# A nanobody against UPF0102 protein JGI23_01712

The target was the bacterial UPF0102 protein JGI23_01712.

Target sequence: MKDKGKIGEEIAVKFLSEKGYKILRRNYRFGHGEIDIIAMDGDILVFVEVKTRFSDKFGLPEDSVTIKKRKQLKKIAGAFLQFNDVKFSECRFDVVSIILQGRNVQINHIENAFQ

Starting nanobody, numbered sequentially along the chain like the target: QVQLVESGGGLVQAGGSLRLSCAASGRTSSIRAMGWFRQAPGKEREFVAAILRSLGITYYADSVKGRFTISRDNAKNTVYLQMNSLKPEDTAVYYCAARVGPLRLKSAEYVDYWGQGTQVTVSS

Predicted complex (target, then binder):
Amino acid sequence: MKDKGKIGEEIAVKFLSEKGYKILRRNYRFGHGEIDIIAMDGDILVFVEVKTRFSDKFGLPEDSVTIKKRKQLKKIAGAFLQFNDVKFSECRFDVVSIILQGRNVQINHIENAFQ
Amino acid sequence: QVQLVESGGGLVQAGGSLRLSCAASGRTSSIRAMGWFRQAPGKEREFVAAILRSLGITYYADSVKGRFTISRDNAKNTVYLQMNSLKPEDTAVYYCAARVGPLRLKSAEYVDYWGQGTQVTVSS
């Protein structure tokens, strides 16, 4: 039995790969946090936060990433850039929101979710 | 064309602090990253710190991590390097660097524009 976050991450990886993204890393950790997916969209380096929920009558995912989380993710991204030799023209943070409702999967890809 | 002007270098005793500034002018909207390199006598120019225009992500050379802080003021097109706990081995000419092309921030090869340099001397 896989947990909800692992299922969501697999869905997000497949979704991004089908869009033509090249997946560089999954679950990149630094200190006490992680970035769920790091990928290339052409020459753009993309750091992805995956948010997964089971739908209920009143629950929608999404949400902005909190200011505290943004700072954490930027620190982890900086560590990635420091320890990995990657060439890119620009970078951004994306959110992939996934709603699981029985067999149905709804994906909302928010490019450039925060700065 | 981008012009970079450094200021803030000087002589300081070990353990002291300095703040370097680099003001950018010209086609500043094309700049994707700014940062600092340094060159000690007899050595090659080495990476110190950089800050991306996107997201404000920063990175540092291991030798300065925890002691130096890079920051930027977008309104003035200026980056700063706050240097604390200075050591004699920090003595060097410090060069502001800007990139408009592809980013590989630890490599001087990918720097598109350099400043003239400002001397930092740390006495023991």

Every structure here was computed, and so was every verdict on whether a swap strengthened, weakened or maintained binding; nothing was measured.

## CDR3 beside the target's loop

The first candidate changed the nanobody's leucine 105 to glycine, in CDR3, and predicted binding was stronger. The leucine had made no lasting contact, whereas Gly105 formed a backbone-to-backbone hydrogen bond with the target's Val86. Next door, the binder's Lys106 settled against target Asp85 and traded its hydrogen bond to the Gln82 backbone for one between its own backbone and that of Leu81. Glycine probably let the loop bend closer to the target. This candidate became the template, the running best on which further swaps were made.

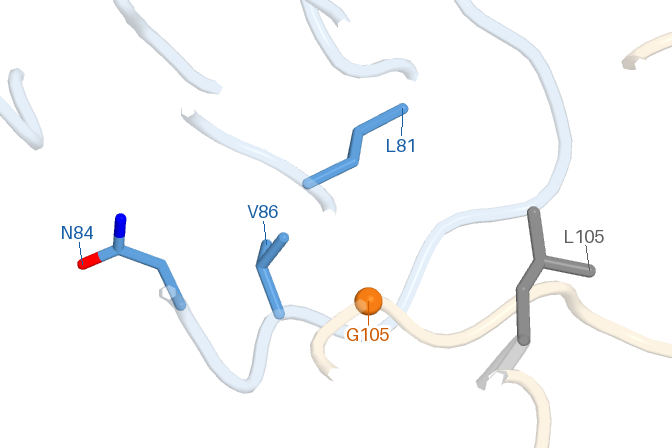
Leucine 105 to glycine near target Leu81, Asn84 and Val86, with the old binder laid onto the new pose; close-ups show the old side chain in gray, the new in orange and target residues in blue. These views use one predicted model apiece and draw its polar contacts as dashes; only those that persist from model to model count as bonds in the text.

## CDR2 between helix and strand

Two CDR2 swaps came together, leucine 55 to tyrosine and tyrosine 59 to serine, and predicted affinity fell sharply. No reliable pose emerged. In the template, Leu55 had nestled against the target's Cys91, Arg92, Phe93 and Gln115, while Tyr59 lay along the target's helix at Gly78, Leu81 and Gln82. Crowding at the first site or an emptied surface at the second could have been responsible.

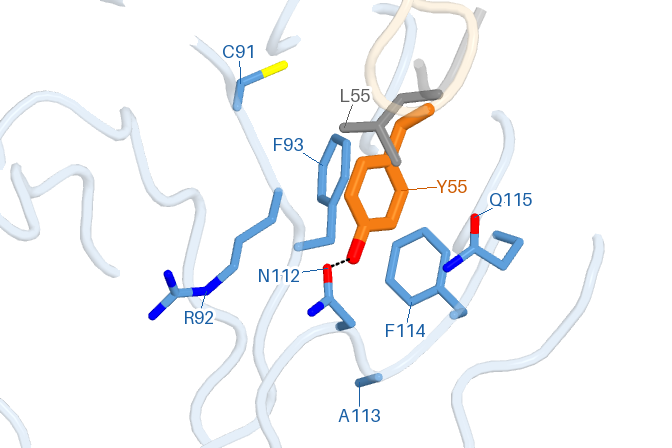
Leucine 55 to tyrosine, shown with target Cys91, Arg92, Phe93, Phe114 and Gln115.

Changing serine 54 to arginine, also in CDR2, made predicted binding far weaker, and the complex could not be modelled with confidence. The serine had hydrogen-bonded to the target's Glu90. An arginine might seem a natural partner for that acid, but its long side chain presumably found no room where the short serine had fitted.

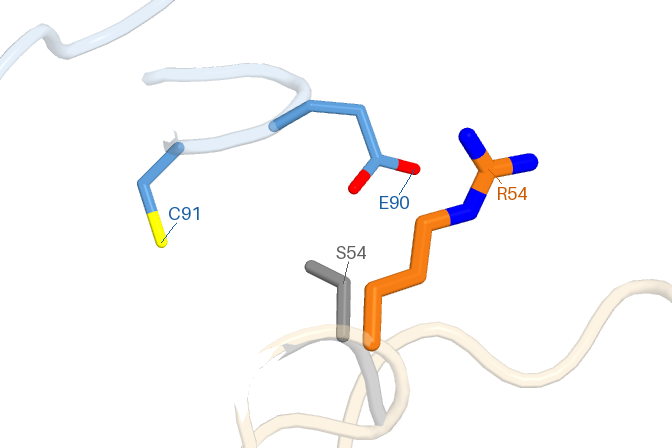
Serine 54 to arginine beside target Glu90 and Cys91, with the variant laid onto the earlier design's pose.

With leucine 55 to isoleucine in CDR2 and leucine 103 to valine in CDR3, predicted affinity held about level. Ile55 still reached the target's Cys91, Phe93 and Gln115, but gave up Arg92 and a backbone hydrogen bond to Lys74. Val103 retained both the leucine's contact with target Phe88 and the backbone bond to it. Several hydrogen bonds disappeared elsewhere, while the binder's Arg32 gained one to the backbone of target Ser89. These conservative swaps seemed tolerable, but the template stayed.

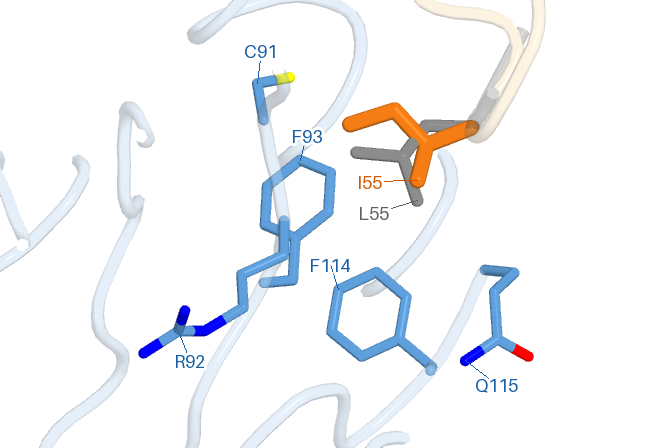
Leucine 55 to isoleucine among target Cys91, Arg92, Phe93 and Gln115.

The next candidate paired tyrosine 59 to serine with serine 107 to aspartate in CDR3, and predicted binding was weaker. Ser59 lost the ring's hold on the target's helix, and the binder's framework residues Tyr60 and Asp62 lost their hydrogen bonds to target Gln82. Position 107 had no steady contact before or after. The missing ring was the likelier cause, although the added charge could not be excluded.

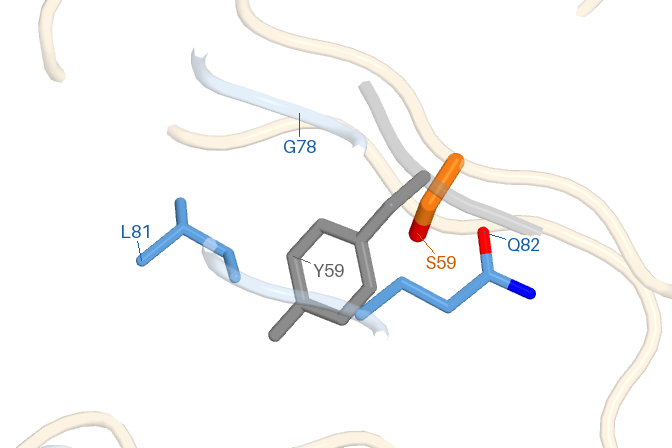
Tyrosine 59 to serine opposite target Gly78, Leu81 and Gln82.

## CDR3 at the end of the helix

Predicted affinity fell when the binder's glycine 105 went to phenylalanine. The ring only grazed the target's Leu81, and the backbone bond to Val86 vanished. The binder's Lys106 also lost its backbone bond to Leu81 and its contact with Asp85. Like the original leucine, a bulky residue here apparently hindered the loop while offering little in return.

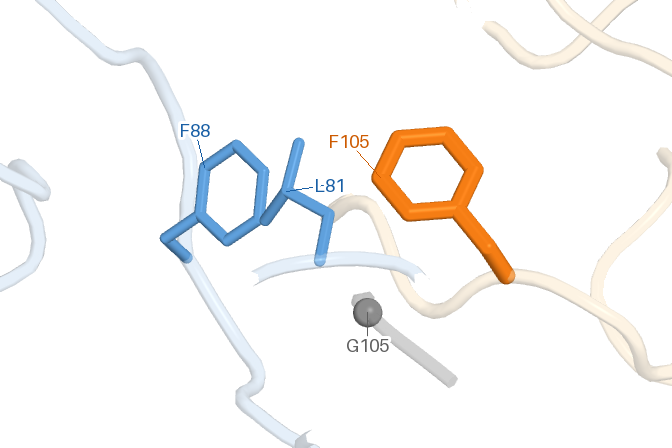
Glycine 105 to phenylalanine near target Leu81 and Phe88, with the old binder laid onto the new pose.

Swapping the binder's arginine 104 to tyrosine left predicted binding essentially unchanged. A salt bridge with the target's Asp85 gave way to a ring resting across Asp85, Val86 and Lys87, while the binder's Gly105 and Lys106 lost their backbone bonds to Val86 and Leu81. Broader surface contact may have offset those losses. The template kept its arginine.

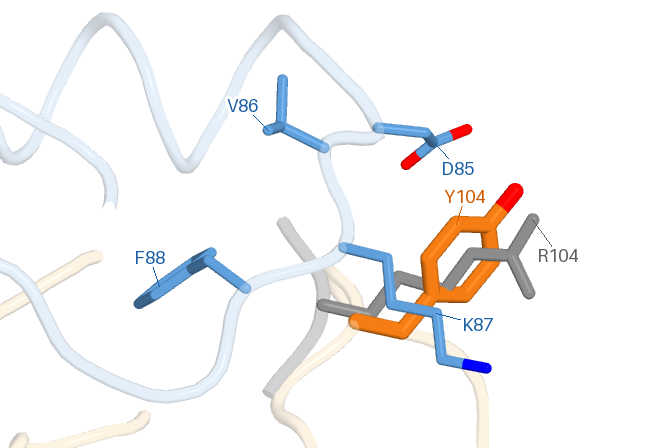
Arginine 104 to tyrosine alongside target Asp85, Val86, Lys87 and Phe88.

Leucine 52 to phenylalanine in CDR2, combined with lysine 106 to arginine in CDR3, produced a steep fall in predicted affinity. The model gave no trustworthy arrangement of the two proteins. Leu52 had leaned on the target's Phe88, and Lys106 had sat against Phe83, Asn84 and Asp85, with backbone bonds to Leu81 and Asn84. Both swaps added bulk, so this candidate alone could not tell their effects apart.

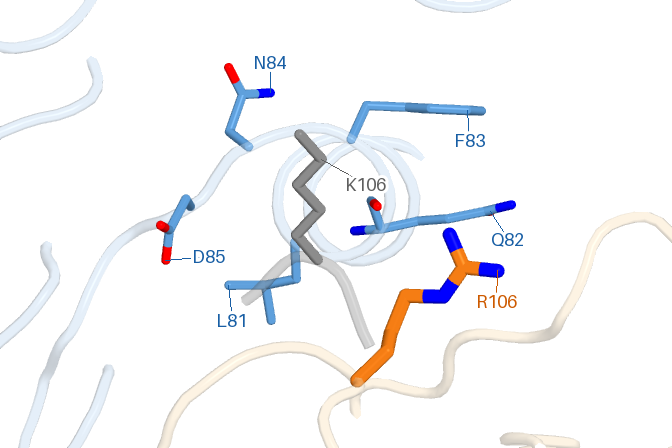
Lysine 106 to arginine near target Leu81, Phe83, Asn84 and Asp85, with the variant laid onto the earlier design's pose.

On its own, lysine 106 to arginine left predicted affinity about where it had been. Arg106 merely brushed the target's Gln82, surrendering the lysine's contacts, which therefore seemed dispensable. The swap was not kept, but it pointed to the binder's Phe52, alone or in combination, as the previous candidate's trouble. A rigid ring may have been too large beside target Phe88.

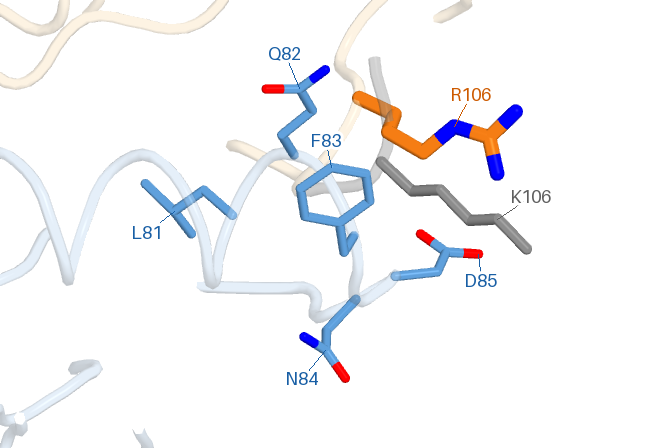
Lysine 106 to arginine, shown with target Leu81, Gln82, Phe83, Asn84 and Asp85.

## Around the target's Phe88 and Gln82

Next came tyrosine 59 to glycine in CDR2 with leucine 103 to glycine in CDR3, and predicted affinity rose. Gly59 no longer reached the helix. Gly103 gave up the side-chain contact with the target's Phe88 but kept the backbone bond. The binder's Arg99 now also hydrogen-bonded to the Phe88 backbone, and its Ser54 both touched and hydrogen-bonded to target Cys91. Backbone bonds from the binder's Tyr60, Gly105 and Lys106 were lost, so the interface appeared to have shifted its weight toward the target's loop and strand. Both glycines entered the template, their separate contributions unresolved.

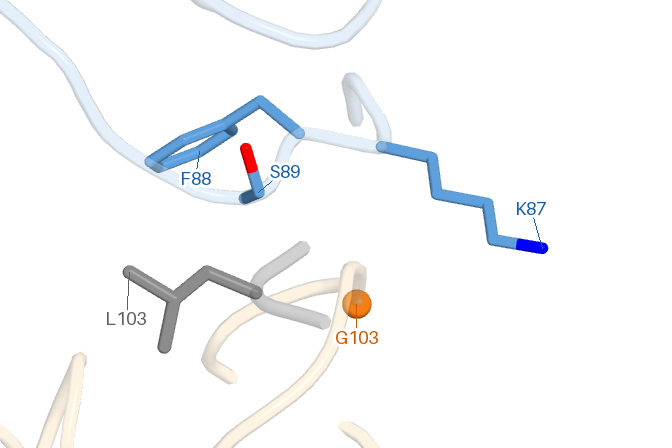
Leucine 103 to glycine beside target Lys87, Phe88 and Ser89.

A candidate carrying leucine 52 to isoleucine and glycine 59 to aspartate, both in CDR2, had weaker predicted binding. Ile52 kept the target's Phe88 and added Cys91, while the binder's Ser54 stopped resting against that cysteine. Asp59 touched target Gln82. Isoleucine's branching may have displaced the serine, or the acid may have suited the partly nonpolar helix face poorly; neither swap was tested alone.

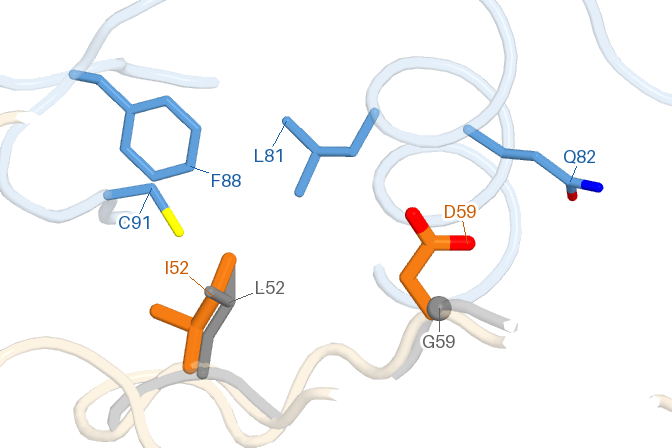
Leucine 52 to isoleucine and glycine 59 to aspartate, with target Leu81, Gln82, Phe88 and Cys91.

Arginine 32 to asparagine in CDR1, together with proline 102 to histidine in CDR3, sent predicted affinity far down. No dependable pose was found. Arg32 had formed a salt bridge with the target's Glu90 and touched Ser89, while Pro102 had rested on Lys87 and Ser89. Losing the charge pair, the proline's restraint on the loop, or both could explain the result.

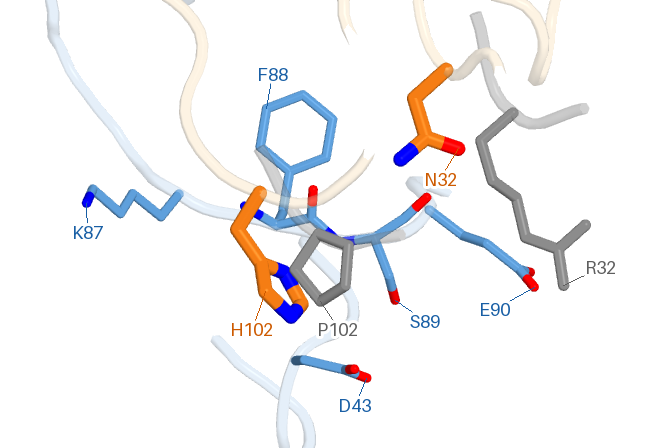
Proline 102 to histidine and arginine 32 to asparagine, near target Asp43, Lys87, Phe88, Ser89 and Glu90.

Changing the binder's glycine 59 to tyrosine strengthened predicted binding. The restored ring again covered the target's Gly78, Leu81 and Gln82, and the binder's Ile57 gained contact with Lys74 on the same helix. With no side chain of its own, Gly78 probably left a flat spot well suited to a ring.

This candidate became the template, and it untangled the earlier pair of glycines. It differed from the template preceding that pair only by Gly103, so that swap had supplied the gain, despite the cost of removing Tyr59.

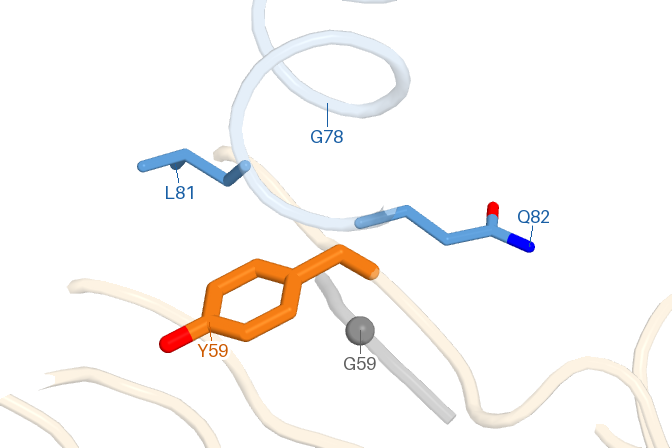
Glycine 59 to tyrosine against target Gly78, Leu81 and Gln82.

## The middle of CDR3

Predicted binding became much weaker with the binder's glycine 103 changed to phenylalanine. The backbone bond to the target's Phe88 survived, and the new ring even lay against that residue. However, the binder's Arg99 lost its bond to Phe88, Ser54 slipped off target Cys91, and Arg104 came close to the like charge of target Lys87. Leucine and valine had also touched Phe88, yet glycine did best, suggesting that a side chain here obstructed better contacts nearby.

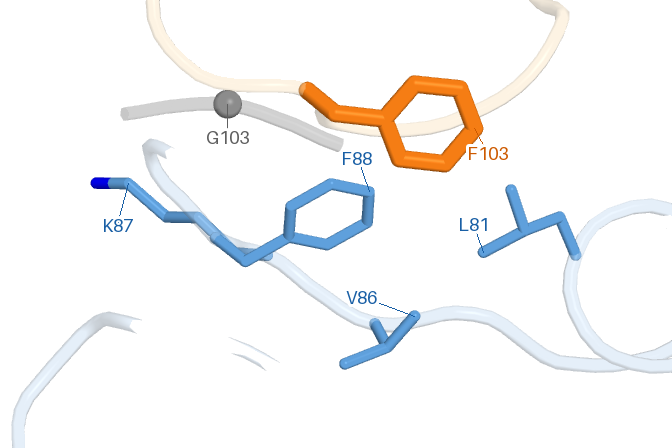
Glycine 103 to phenylalanine among target Leu81, Val86, Lys87 and Phe88.

The swap of the binder's glycine 101 to serine made no real difference to predicted affinity. Either residue only skimmed the target's Phe88. Elsewhere, the binder's Ile57 gained target Phe93 while Ser54 lost Cys91. This peripheral position seemed to have room for a small side chain but little use for it, and the template was retained.

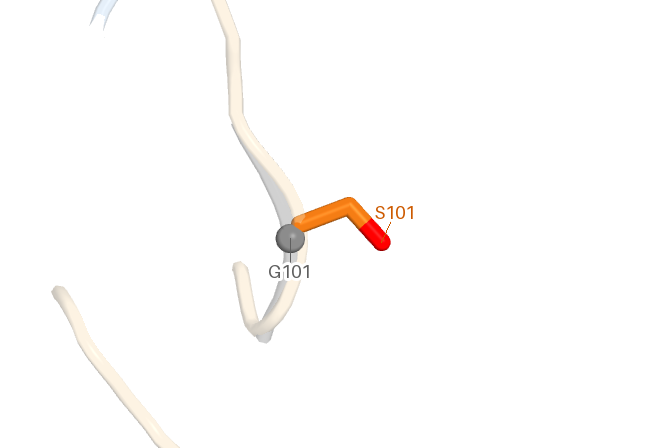
Glycine 101 to serine, with no target residue near enough to be drawn.

When proline 102 to lysine accompanied arginine 104 to histidine, predicted binding stayed about the same. Lys102 left the target's Ser89 for Lys87, Phe88 and Asp43, forming a salt bridge with the last. His104 gave up the arginine's salt bridge with target Asp85 but hydrogen-bonded to the backbones of Leu81 and Asn84, while the binder's Lys106 took over the pairing with Asp85. The exchanges apparently balanced, and neither swap was carried forward.

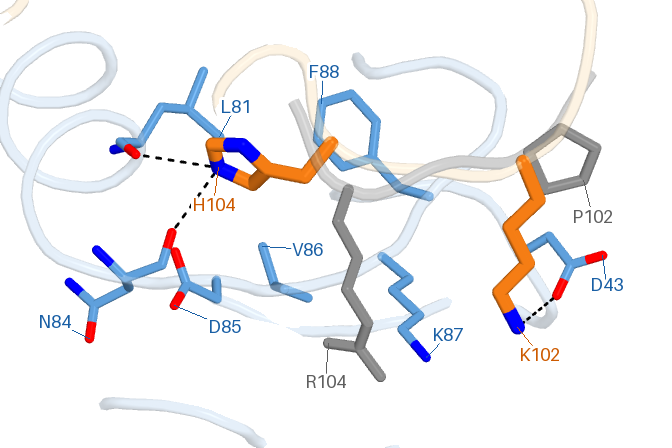
Arginine 104 to histidine and proline 102 to lysine, with target Asp43, Leu81, Asn84, Asp85, Val86 and Lys87.

Taken alone, proline 102 to lysine caused a large fall in predicted affinity. Lys102 touched the target's Asp43, Lys87, Phe88 and Ser89, but formed no salt bridge. The binder's Ser54 lost target Cys91, and its Lys65 lost a hydrogen bond to Gln82. His104 had evidently compensated in the previous candidate, perhaps because it avoided gathering the binder's Lys102 and Arg104 around the target's equally positive Lys87.

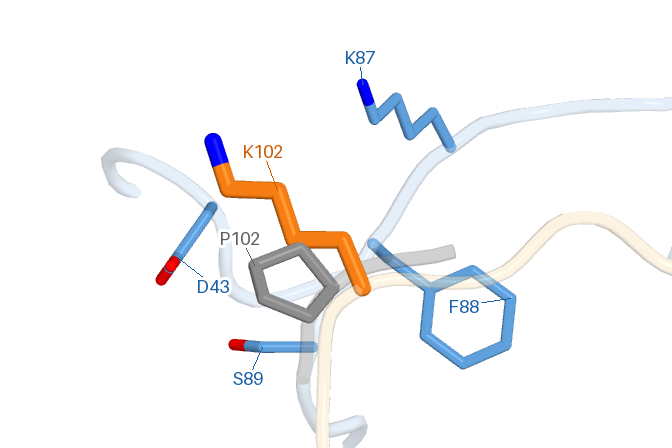
Proline 102 to lysine near target Asp43, Lys87, Phe88 and Ser89.

## What the target wants from a binder

The best design was the template with Tyr59 restored. It differed from the start only by leucine 103 to glycine and leucine 105 to glycine, yet its predicted binding was far stronger and its modelled interface was confident.

Final sequence: QVQLVESGGGLVQAGGSLRLSCAASGRTSSIRAMGWFRQAPGKEREFVAAILRSLGITYYADSVKGRFTISRDNAKNTVYLQMNSLKPEDTAVYYCAARVGPGRGKSAEYVDYWGQGTQVTVSS

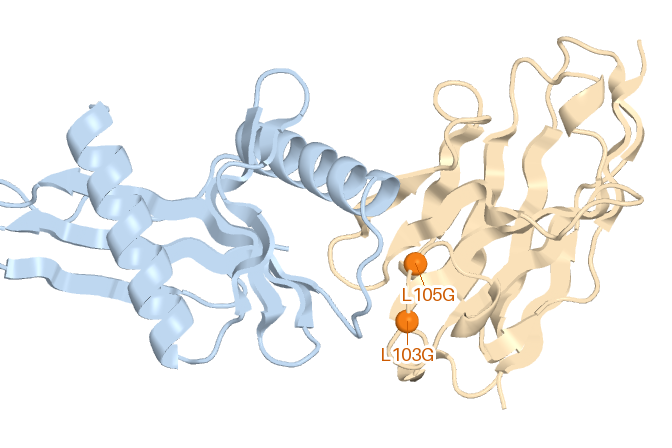
The final complex, with the target in pale blue, the binder in pale orange and side chains that differ from the start as orange spheres.

Along the target's loop from Asp85 to Glu90, the predictions favored close backbone contact. That meant glycine at binder positions 103 and 105, with Gly103 and Arg99 hydrogen-bonding to the backbone of target Phe88. The binder's Arg104 paired with Asp85, although tyrosine served about as well, and its Arg32 and Arg53 paired with Glu90.

On the target's helix, the predictions favored an aromatic ring at binder position 59, with the framework's Tyr60, Asp62 and Lys65 hydrogen-bonding to target Gln82. Toward the strand, they favored a small residue at binder position 54 and moderate aliphatic side chains at 52 and 55, facing target Phe88 and Phe93 respectively. Binder positions 101 and 106 tolerated the modest swaps tried.

The predictions argued against phenylalanine at binder positions 103 and 105, and probably 52, against arginine at 54, and against lysine at 102 while Arg104 remained. Overall, they favored covering the target's helix with a side chain while leaving CDR3 room to bring its backbone up to the target's loop.